The starting design was a 122-residue nanobody modelled against a 2Fe-2S ferredoxin-type domain-containing protein from an unclassified Halobacteriovorax. All structures and binding outcomes described here were computed, not measured.

Target sequence: MPTVSLVQVTENGELIDEETLSFEIEAGENLWVGLELAGHVLPSGCLAGSCGTCRINVLEGSDNLSKLSVIENDTVEHIKGSYKEAYGETWLEGKEIRLSCRAKVTGDVKIHILKK

Starting design: QVQLQESGGGSVQPGGSLTLSCAASGYTFKLRSYGWFRQAPGKENEGVAAIGSLGGKTTYADSVKGRFTISRDNAKDTVYLRMNSLKPEDTAIYYCASGHSYLLRARFYKYWGQGTQVTVSS

Co-folded model of the target and the binder:
Amino acid sequence: MPTVSLVQVTENGELIDEETLSFEIEAGENLWVGLELAGHVLPSGCLAGSCGTCRINVLEGSDNLSKLSVIENDTVEHIKGSYKEAYGETWLEGKEIRLSCRAKVTGDVKIHILKK
Amino acid sequence: QVQLQESGGGSVQPGGSLTLSCAASGYTFKLRSYGWFRQAPGKENEGVAAIGSLGGKTTYADSVKGRFTISRDNAKDTVYLRMNSLKPEDTAIYYCASGHSYLLRARFYKYWGQGTQVTVSS
């Protein structure tokens, strides 16, 4: 079973390096749904992948998430534009933004939620 | 609070070998990523090698590929940097760092050791 490692964040979105949770999720399961079934509820809004409330950064294991659909890609590009405007290009460096409500898990992955 | 302590630095001749160790203490070692960085006099901090927490994924600077090997021992809470075929250009203070990334960018690493000197000279 894939393991999802969730690094916790402060209210301001900074990593809480000492707080990492681990959940076992069925292979091929939707990441957001799989975490909820494992007892952890991520931030949600529409869960349709258009509002971006379920946004995460992938720290490790991006190859173990399903490829972005057109809808997810459009929303993610909008989210990146907003972060670039607010925090600059350097803030985006090294980040891999996904929508947890649109990604299926096929292997181990390490993530954290993104605020805003 | 994660604390990192490097050891194994020293002086060697060109072509020699050294193995650096980084003893980590604090919260969960196996859930964190680790990197080695170096700083030579008058130069900026440079990422050397990094190792992730998932399956031991590694990243190396082009300047050290094939010569340096990063590894970790989760049973001993220790990270290693095996350095072979050392060159004078490898002379620097080497730092162990801890974060949640395997990228070679210092800003992704929150905890840092005090550094250990490596000197390569004839």
């Amino acid at each position: 079973m894939p393991t999802v490692s969730l690094v916790q964040v402060t209210e301001n979105g900074e990593l809480i390096d000492e707080e990492t949770l681990s959940f076992e999720i069925e292979a091929g399961e939707n990441l957001w749904v799989g975490l909820e079934l494992a007892g952890h509820v991520l931030p949600s809004g529409c869960l349709a992948g258009s509002c971006g409330t379920c946004r995460i950064n992938v720290l490790e294991g991006s190859d173990n998430l399903s490829k972005l659909s057109v809808i997810e890609n459009d929303t993610v590009e909008h989210i990146k534009g907003s972060y670039k405007e607010a925090y600059g290009e350097t803030w985006l460096e090294g980040k891999e933004i996904r929508l947890s409500c649109r990604a299926k898990v096929t292997g181990d992955v390490k993530i954290h939620i993104l605020k805003k | 609070q994660v604390q990192l302590q490097e050891s194994g630095g020293g002086s060697v001749q060109p072509g020699g070998s050294l193995t650096l160790s980084c003893a980590a203490s604090g919260y969960t070692f196996k859930l964190r990523s680790y990197g080695w960085f170096r700083q030579a006099p008058g130069k900026e901090n440079e990422g050397v090698a990094a190792i992730g927490s998932l399956g031991g994924k590694t990243t190396y600077a082009d300047s050290v590929k094939g010569r340096f090997t990063i590894s970790r021992d989760n049973a001993k809470d220790t990270v290693y940097l095996r350095m072979n075929s050392l060159k004078p250009e490898d002379t620097a203070i080497y730092y162990c760092a801890s974060g949640h990334s395997y990228l070679l960018r210092a800003r992704f690493y929150k905890y840092w050791g005090q550094g250990t000197q490596v000197t390569v000279s004839s």

Residues are numbered sequentially along each chain, not by an antibody scheme. The binder's CDR2 lay against the target's strands, where binder S53 hydrogen-bonded to E60 and K110, and binder L54 rested on E60, D108, V109 and K110. In CDR1, R32 formed a salt bridge with D17 in an acidic target loop. In CDR3, H100 contacted target V7, L15, D17 and K110, while R105 and R107 paired with target E93.

## Trial 1

L54→F + H100→Y was predicted to make binding far weaker than in the starting design, the first reference. Both replacements added bulk beside target K110, to which the histidine had hydrogen-bonded. The variant could not be placed reliably, and this trial did not separate the two effects.

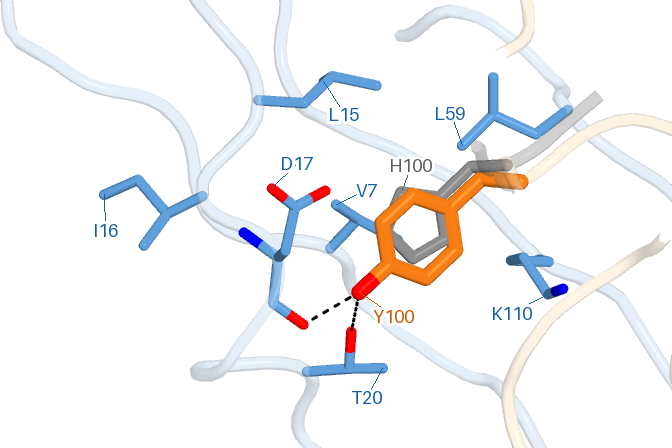
H100→Y near target V7, L15, D17 and K110, with the old side chain gray, the new one orange and target residues blue. In every panel, a dashed line is a polar contact in that particular model; the discussion ignores those that don't recur across predictions.

## Trial 2

With Y27→G + S53→R, the binder ranked far below the reference in predicted binding. Glycine removed a ring that had leaned on target E18, and arginine replaced a small hydroxyl group bonded to target E60 and K110. Crowding there was plausible, but no dependable pose emerged to confirm it.

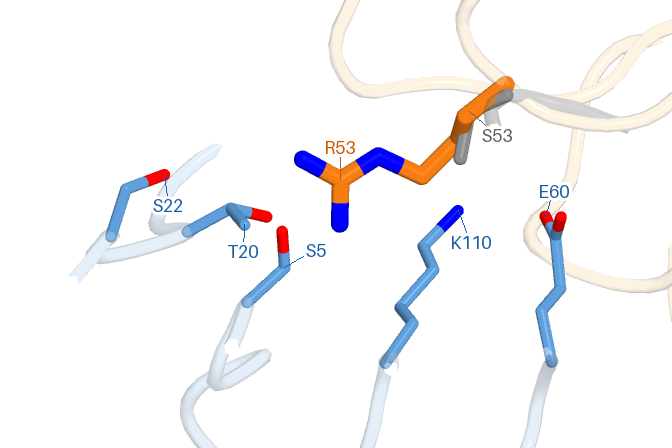
S53→R laid onto the earlier pose, near target E60 and K110.

## Trial 3

The binder bearing L54→Y + F108→I greatly underperformed the reference in the prediction. Tyrosine brought a larger, more polar group to the target's strands, while isoleucine removed the ring lying against target G94. The binding geometry was too uncertain to show which mattered.

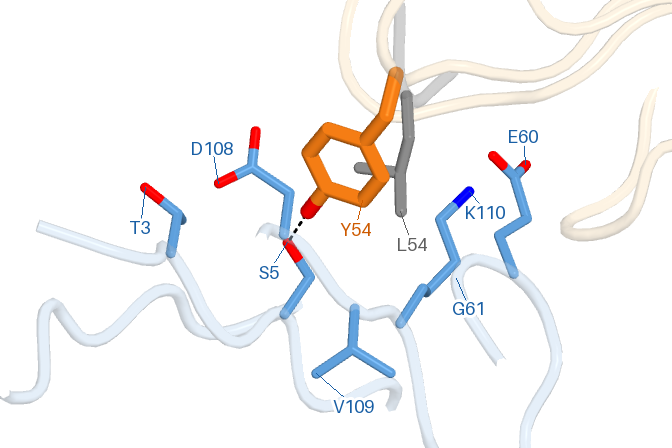
L54→Y beside target E60, D108, V109 and K110.

## Trial 4

In the model, Y27→F + L54→K appeared to leave the binder much worse at binding. Binder position 27 lost only a hydroxyl, whereas position 54 gained a positive charge where leucine had contacted target K110. Repulsion or charge burial may have contributed, although the new contacts could not be established.

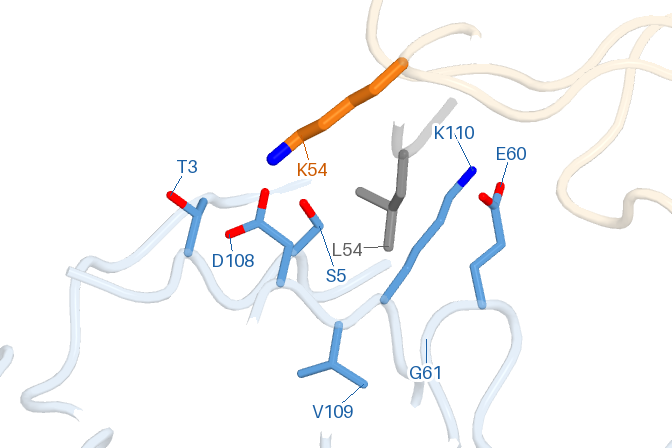
L54→K laid onto the earlier pose, near target E60, D108 and K110.

## Trial 5

L54→F alone left predicted binding about the same. Phenylalanine covered the same four target residues but lacked leucine's backbone hydrogen bond to target E60. Elsewhere, binder Y27 gained hydrogen bonds to the target backbone, and binder K110 switched its salt bridge from target D17 to E18. This tolerance suggested that the loss in trial 1 involved H100→Y, alone or in combination.

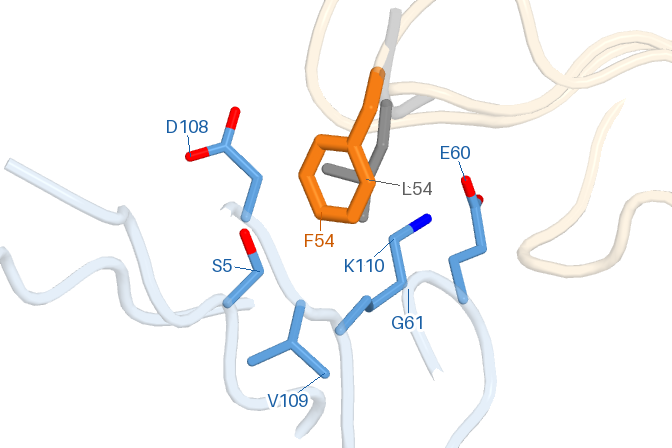
L54→F beside target E60, D108, V109 and K110.

## Trial 6

With L31→D + L54→I, the binder ranked above the reference in predicted binding. Binder D31 kept the backbone hydrogen bond to target K110, and I54 preserved leucine's contacts with the strands, as might be expected of a similarly sized aliphatic residue. Binder Y111 no longer lay against target D17. These contacts did not explain the gain. Both replacements were carried forward in the new reference.

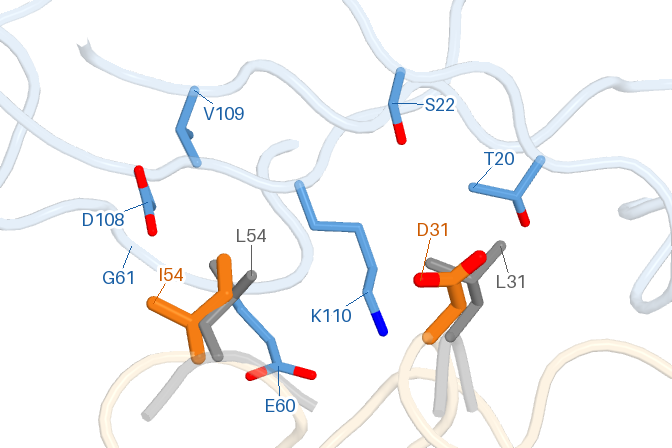
L31→D + L54→I near target T20, E60, V109 and K110.

## Trial 7

The binder bearing G52→S + S53→G fell far short of the reference in the prediction and had no well-defined pose. Binder G52 had only grazed target E60, while S53 had hydrogen-bonded to target E60 and K110. Moving the hydroxyl one position earlier apparently could not reproduce that arrangement.

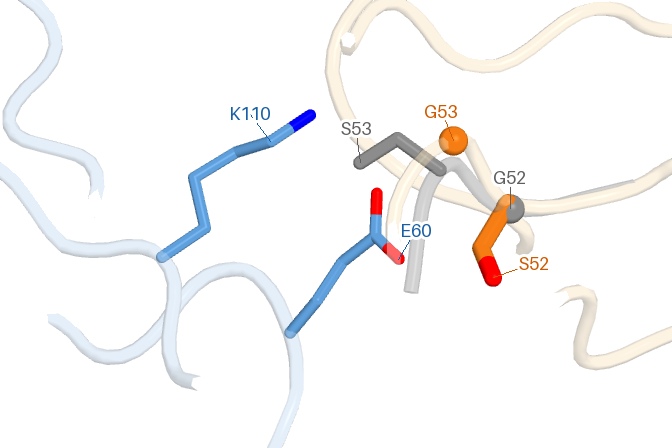
G52→S + S53→G laid onto the earlier pose, beside target E60 and K110.

## Trial 8

In the model, R32→N + F108→Y appeared to leave the binder worse at binding. The shorter, neutral asparagine lost arginine's salt bridge and hydrogen bond to target D17, while tyrosine, like phenylalanine before it, only skimmed the target. Binder H100 also lost contact with target D17, and binder R107 its salt bridge to target E93. Reduced charge pairing was a plausible cause.

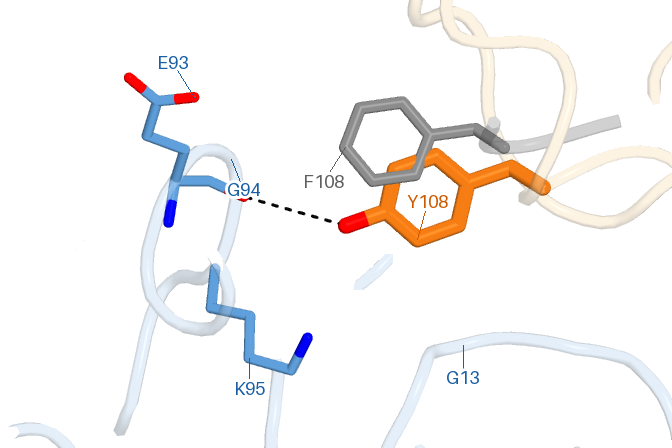
F108→Y near target G13, E93, G94 and K95.

## Trial 9

H100→W was predicted to make binding stronger. Histidine had contacted target V7, D17 and K110. Tryptophan spread across target V7, L15, T20 and L59 and hydrogen-bonded to target K110 through its backbone. Binder D31 gained a hydrogen bond to target T20, although bonds to target D17 and E18 were lost. The broad indole probably covered this largely nonpolar patch better than a single ring could. This variant became the reference.

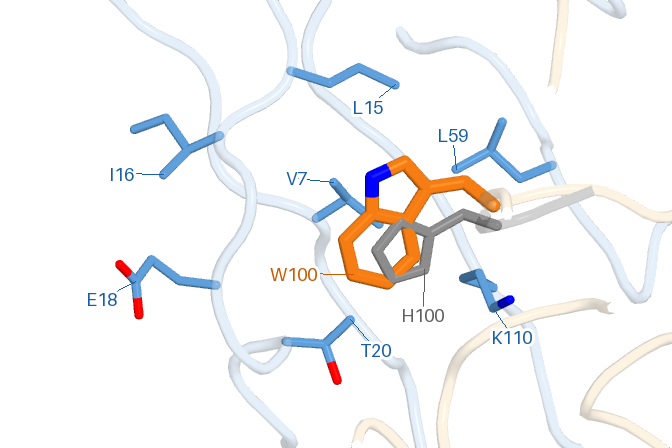
H100→W among target V7, L15, T20 and L59.

## Trial 10

With I54→L + W100→S, the binder ranked far below the reference in predicted binding. Serine hydrogen-bonded to target D17 but gave up all of tryptophan's packing, while leucine kept most of isoleucine's contacts. Binder R32 and S33 also gained hydrogen bonds, so added polar contacts seemed a poor substitute for covering the nonpolar patch.

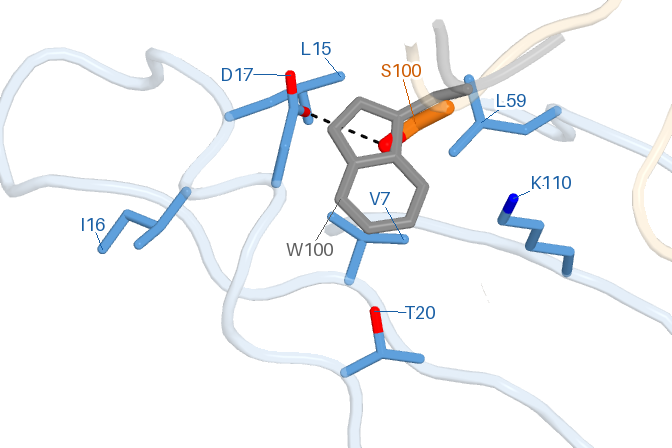
W100→S near target V7, L15, D17 and L59.

## Trial 11

The binder bearing I54→F + W100→F performed far worse than the reference in the prediction and could not be positioned with confidence. Phenylalanine had been tolerated at binder position 54 in trial 5, which pointed toward the smaller ring at position 100, though the background differed. Aromatic character alone seemed insufficient there.

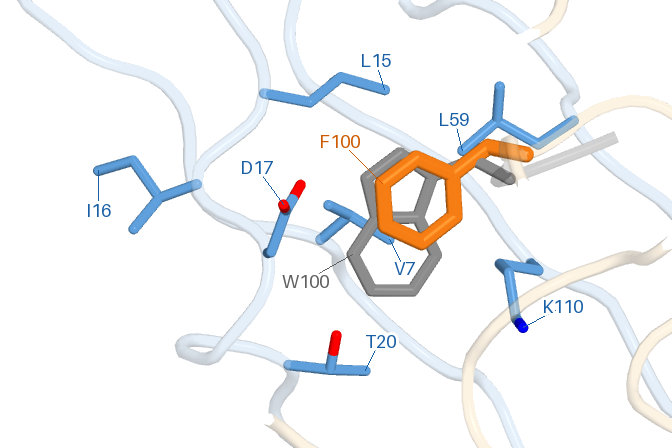
W100→F near target V7, L15, T20 and L59.

## Trial 12

In the model, R32→D + S53→N appeared to leave the binder far worse at binding. Aspartate put a negative charge where arginine had paired with target D17, and asparagine enlarged the side chain beside target E60 and K110. Either could have been disruptive, and no reliable pose was available to distinguish them.

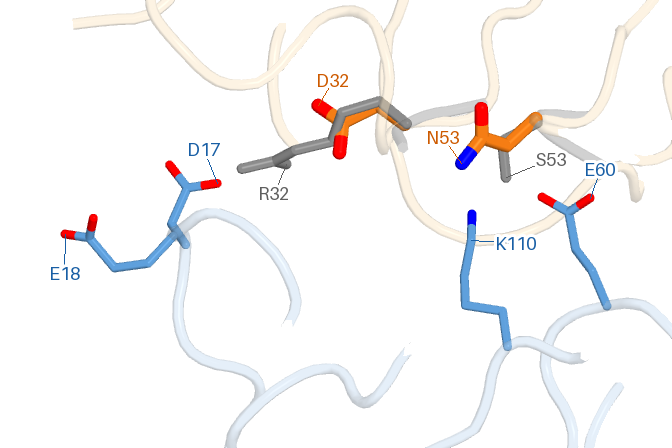
R32→D + S53→N laid onto the earlier pose, near target D17, E18, E60 and K110.

## Trial 13

L103→I + F108→L made little difference to predicted binding. Binder I103 rested on target G94 as leucine had, and position 108 remained peripheral, which may explain the tolerance. Binder K110 gained a salt bridge to target D17, but the reference was retained.

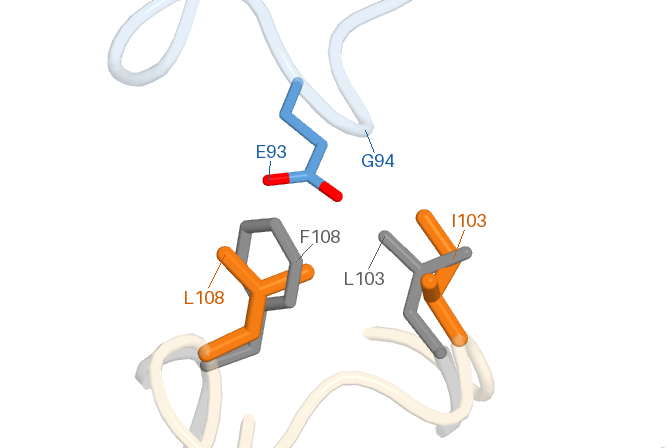
L103→I + F108→L beside target E93 and G94.

## Trial 14

With L103→Y, the binder ranked alongside the reference in predicted binding. The larger ring extended the contact from target G94 to E93, and binder S101 gained a hydrogen bond to the backbone of target L59. These additions brought no clear benefit, and the variant was not adopted.

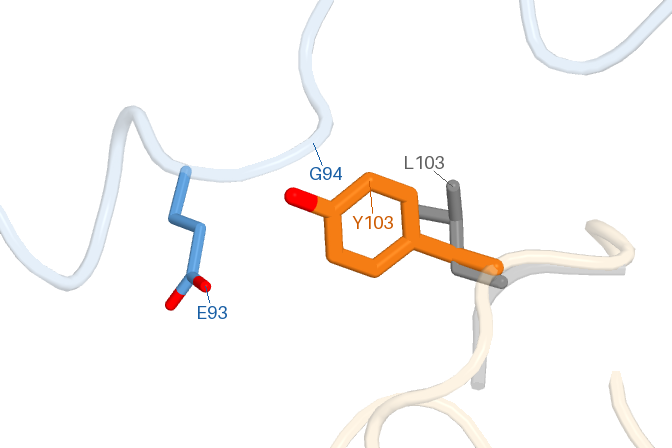
L103→Y beside target E93 and G94.

## Trial 15

The binder bearing Y27→L + L103→Y outperformed the reference in the prediction and replaced it. Binder Y103 kept leucine's contact with target G94 and added a hydrogen bond to its backbone, while binder W100 and K110 gained contacts with target D17. Comparison with trial 14 implicated Y27→L, alone or together with Y103. Neither residue at binder position 27 touched the target consistently, so its effect was presumably indirect.

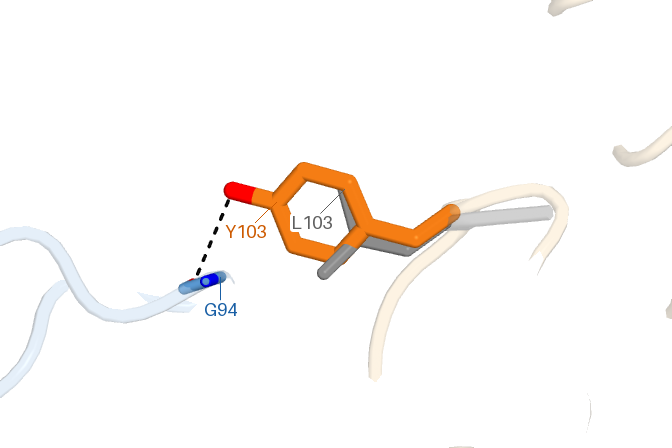
L103→Y beside target G94.

## Trial 16

In the model, S33→R + Y103→N appeared to leave the binder much worse at binding. Arginine introduced bulk and charge where serine had just brushed target E60 and K110, and asparagine removed the ring against target G94. Without a trustworthy pose, the cause remained unresolved.

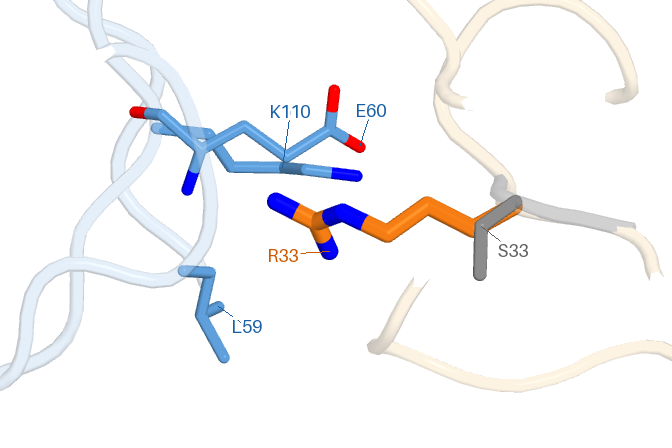
S33→R laid onto the earlier pose, near target L59, E60 and K110.

## Final design and target preferences

The best design came from trial 15 and carried Y27→L + L31→D + L54→I + H100→W + L103→Y. It ranked far above the start in predicted binding, with a confidently modelled interface.

Final design: QVQLQESGGGSVQPGGSLTLSCAASGLTFKDRSYGWFRQAPGKENEGVAAIGSIGGKTTYADSVKGRFTISRDNAKDTVYLRMNSLKPEDTAIYYCASGWSYYLRARFYKYWGQGTQVTVSS

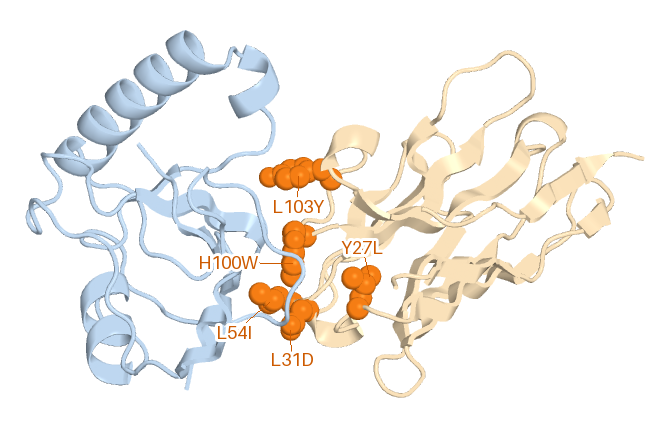
The final complex, with the target pale blue, the binder pale orange and side chains that differ from the start as orange spheres.

The predictions favored tryptophan at binder position 100, covering target V7, L15, T20 and L59. Against the strands bearing target E60 and K110, they favored a small hydrogen-bonding serine at binder position 53 and a hydrophobic residue at 54, with isoleucine doing best when introduced alongside D31. Binder R32, R105, R107 and K110 supplied positive partners for target D17 and E93. Binder position 103 accepted leucine, isoleucine or tyrosine against target G94, with tyrosine preferred only alongside L27.

The predictions disfavored variants with smaller residues at binder position 100, loss of R32, replacement of S53, lysine or tyrosine at 54, or arginine at 33. Each of these was tested with a second replacement, so the individual cautions remain inferences.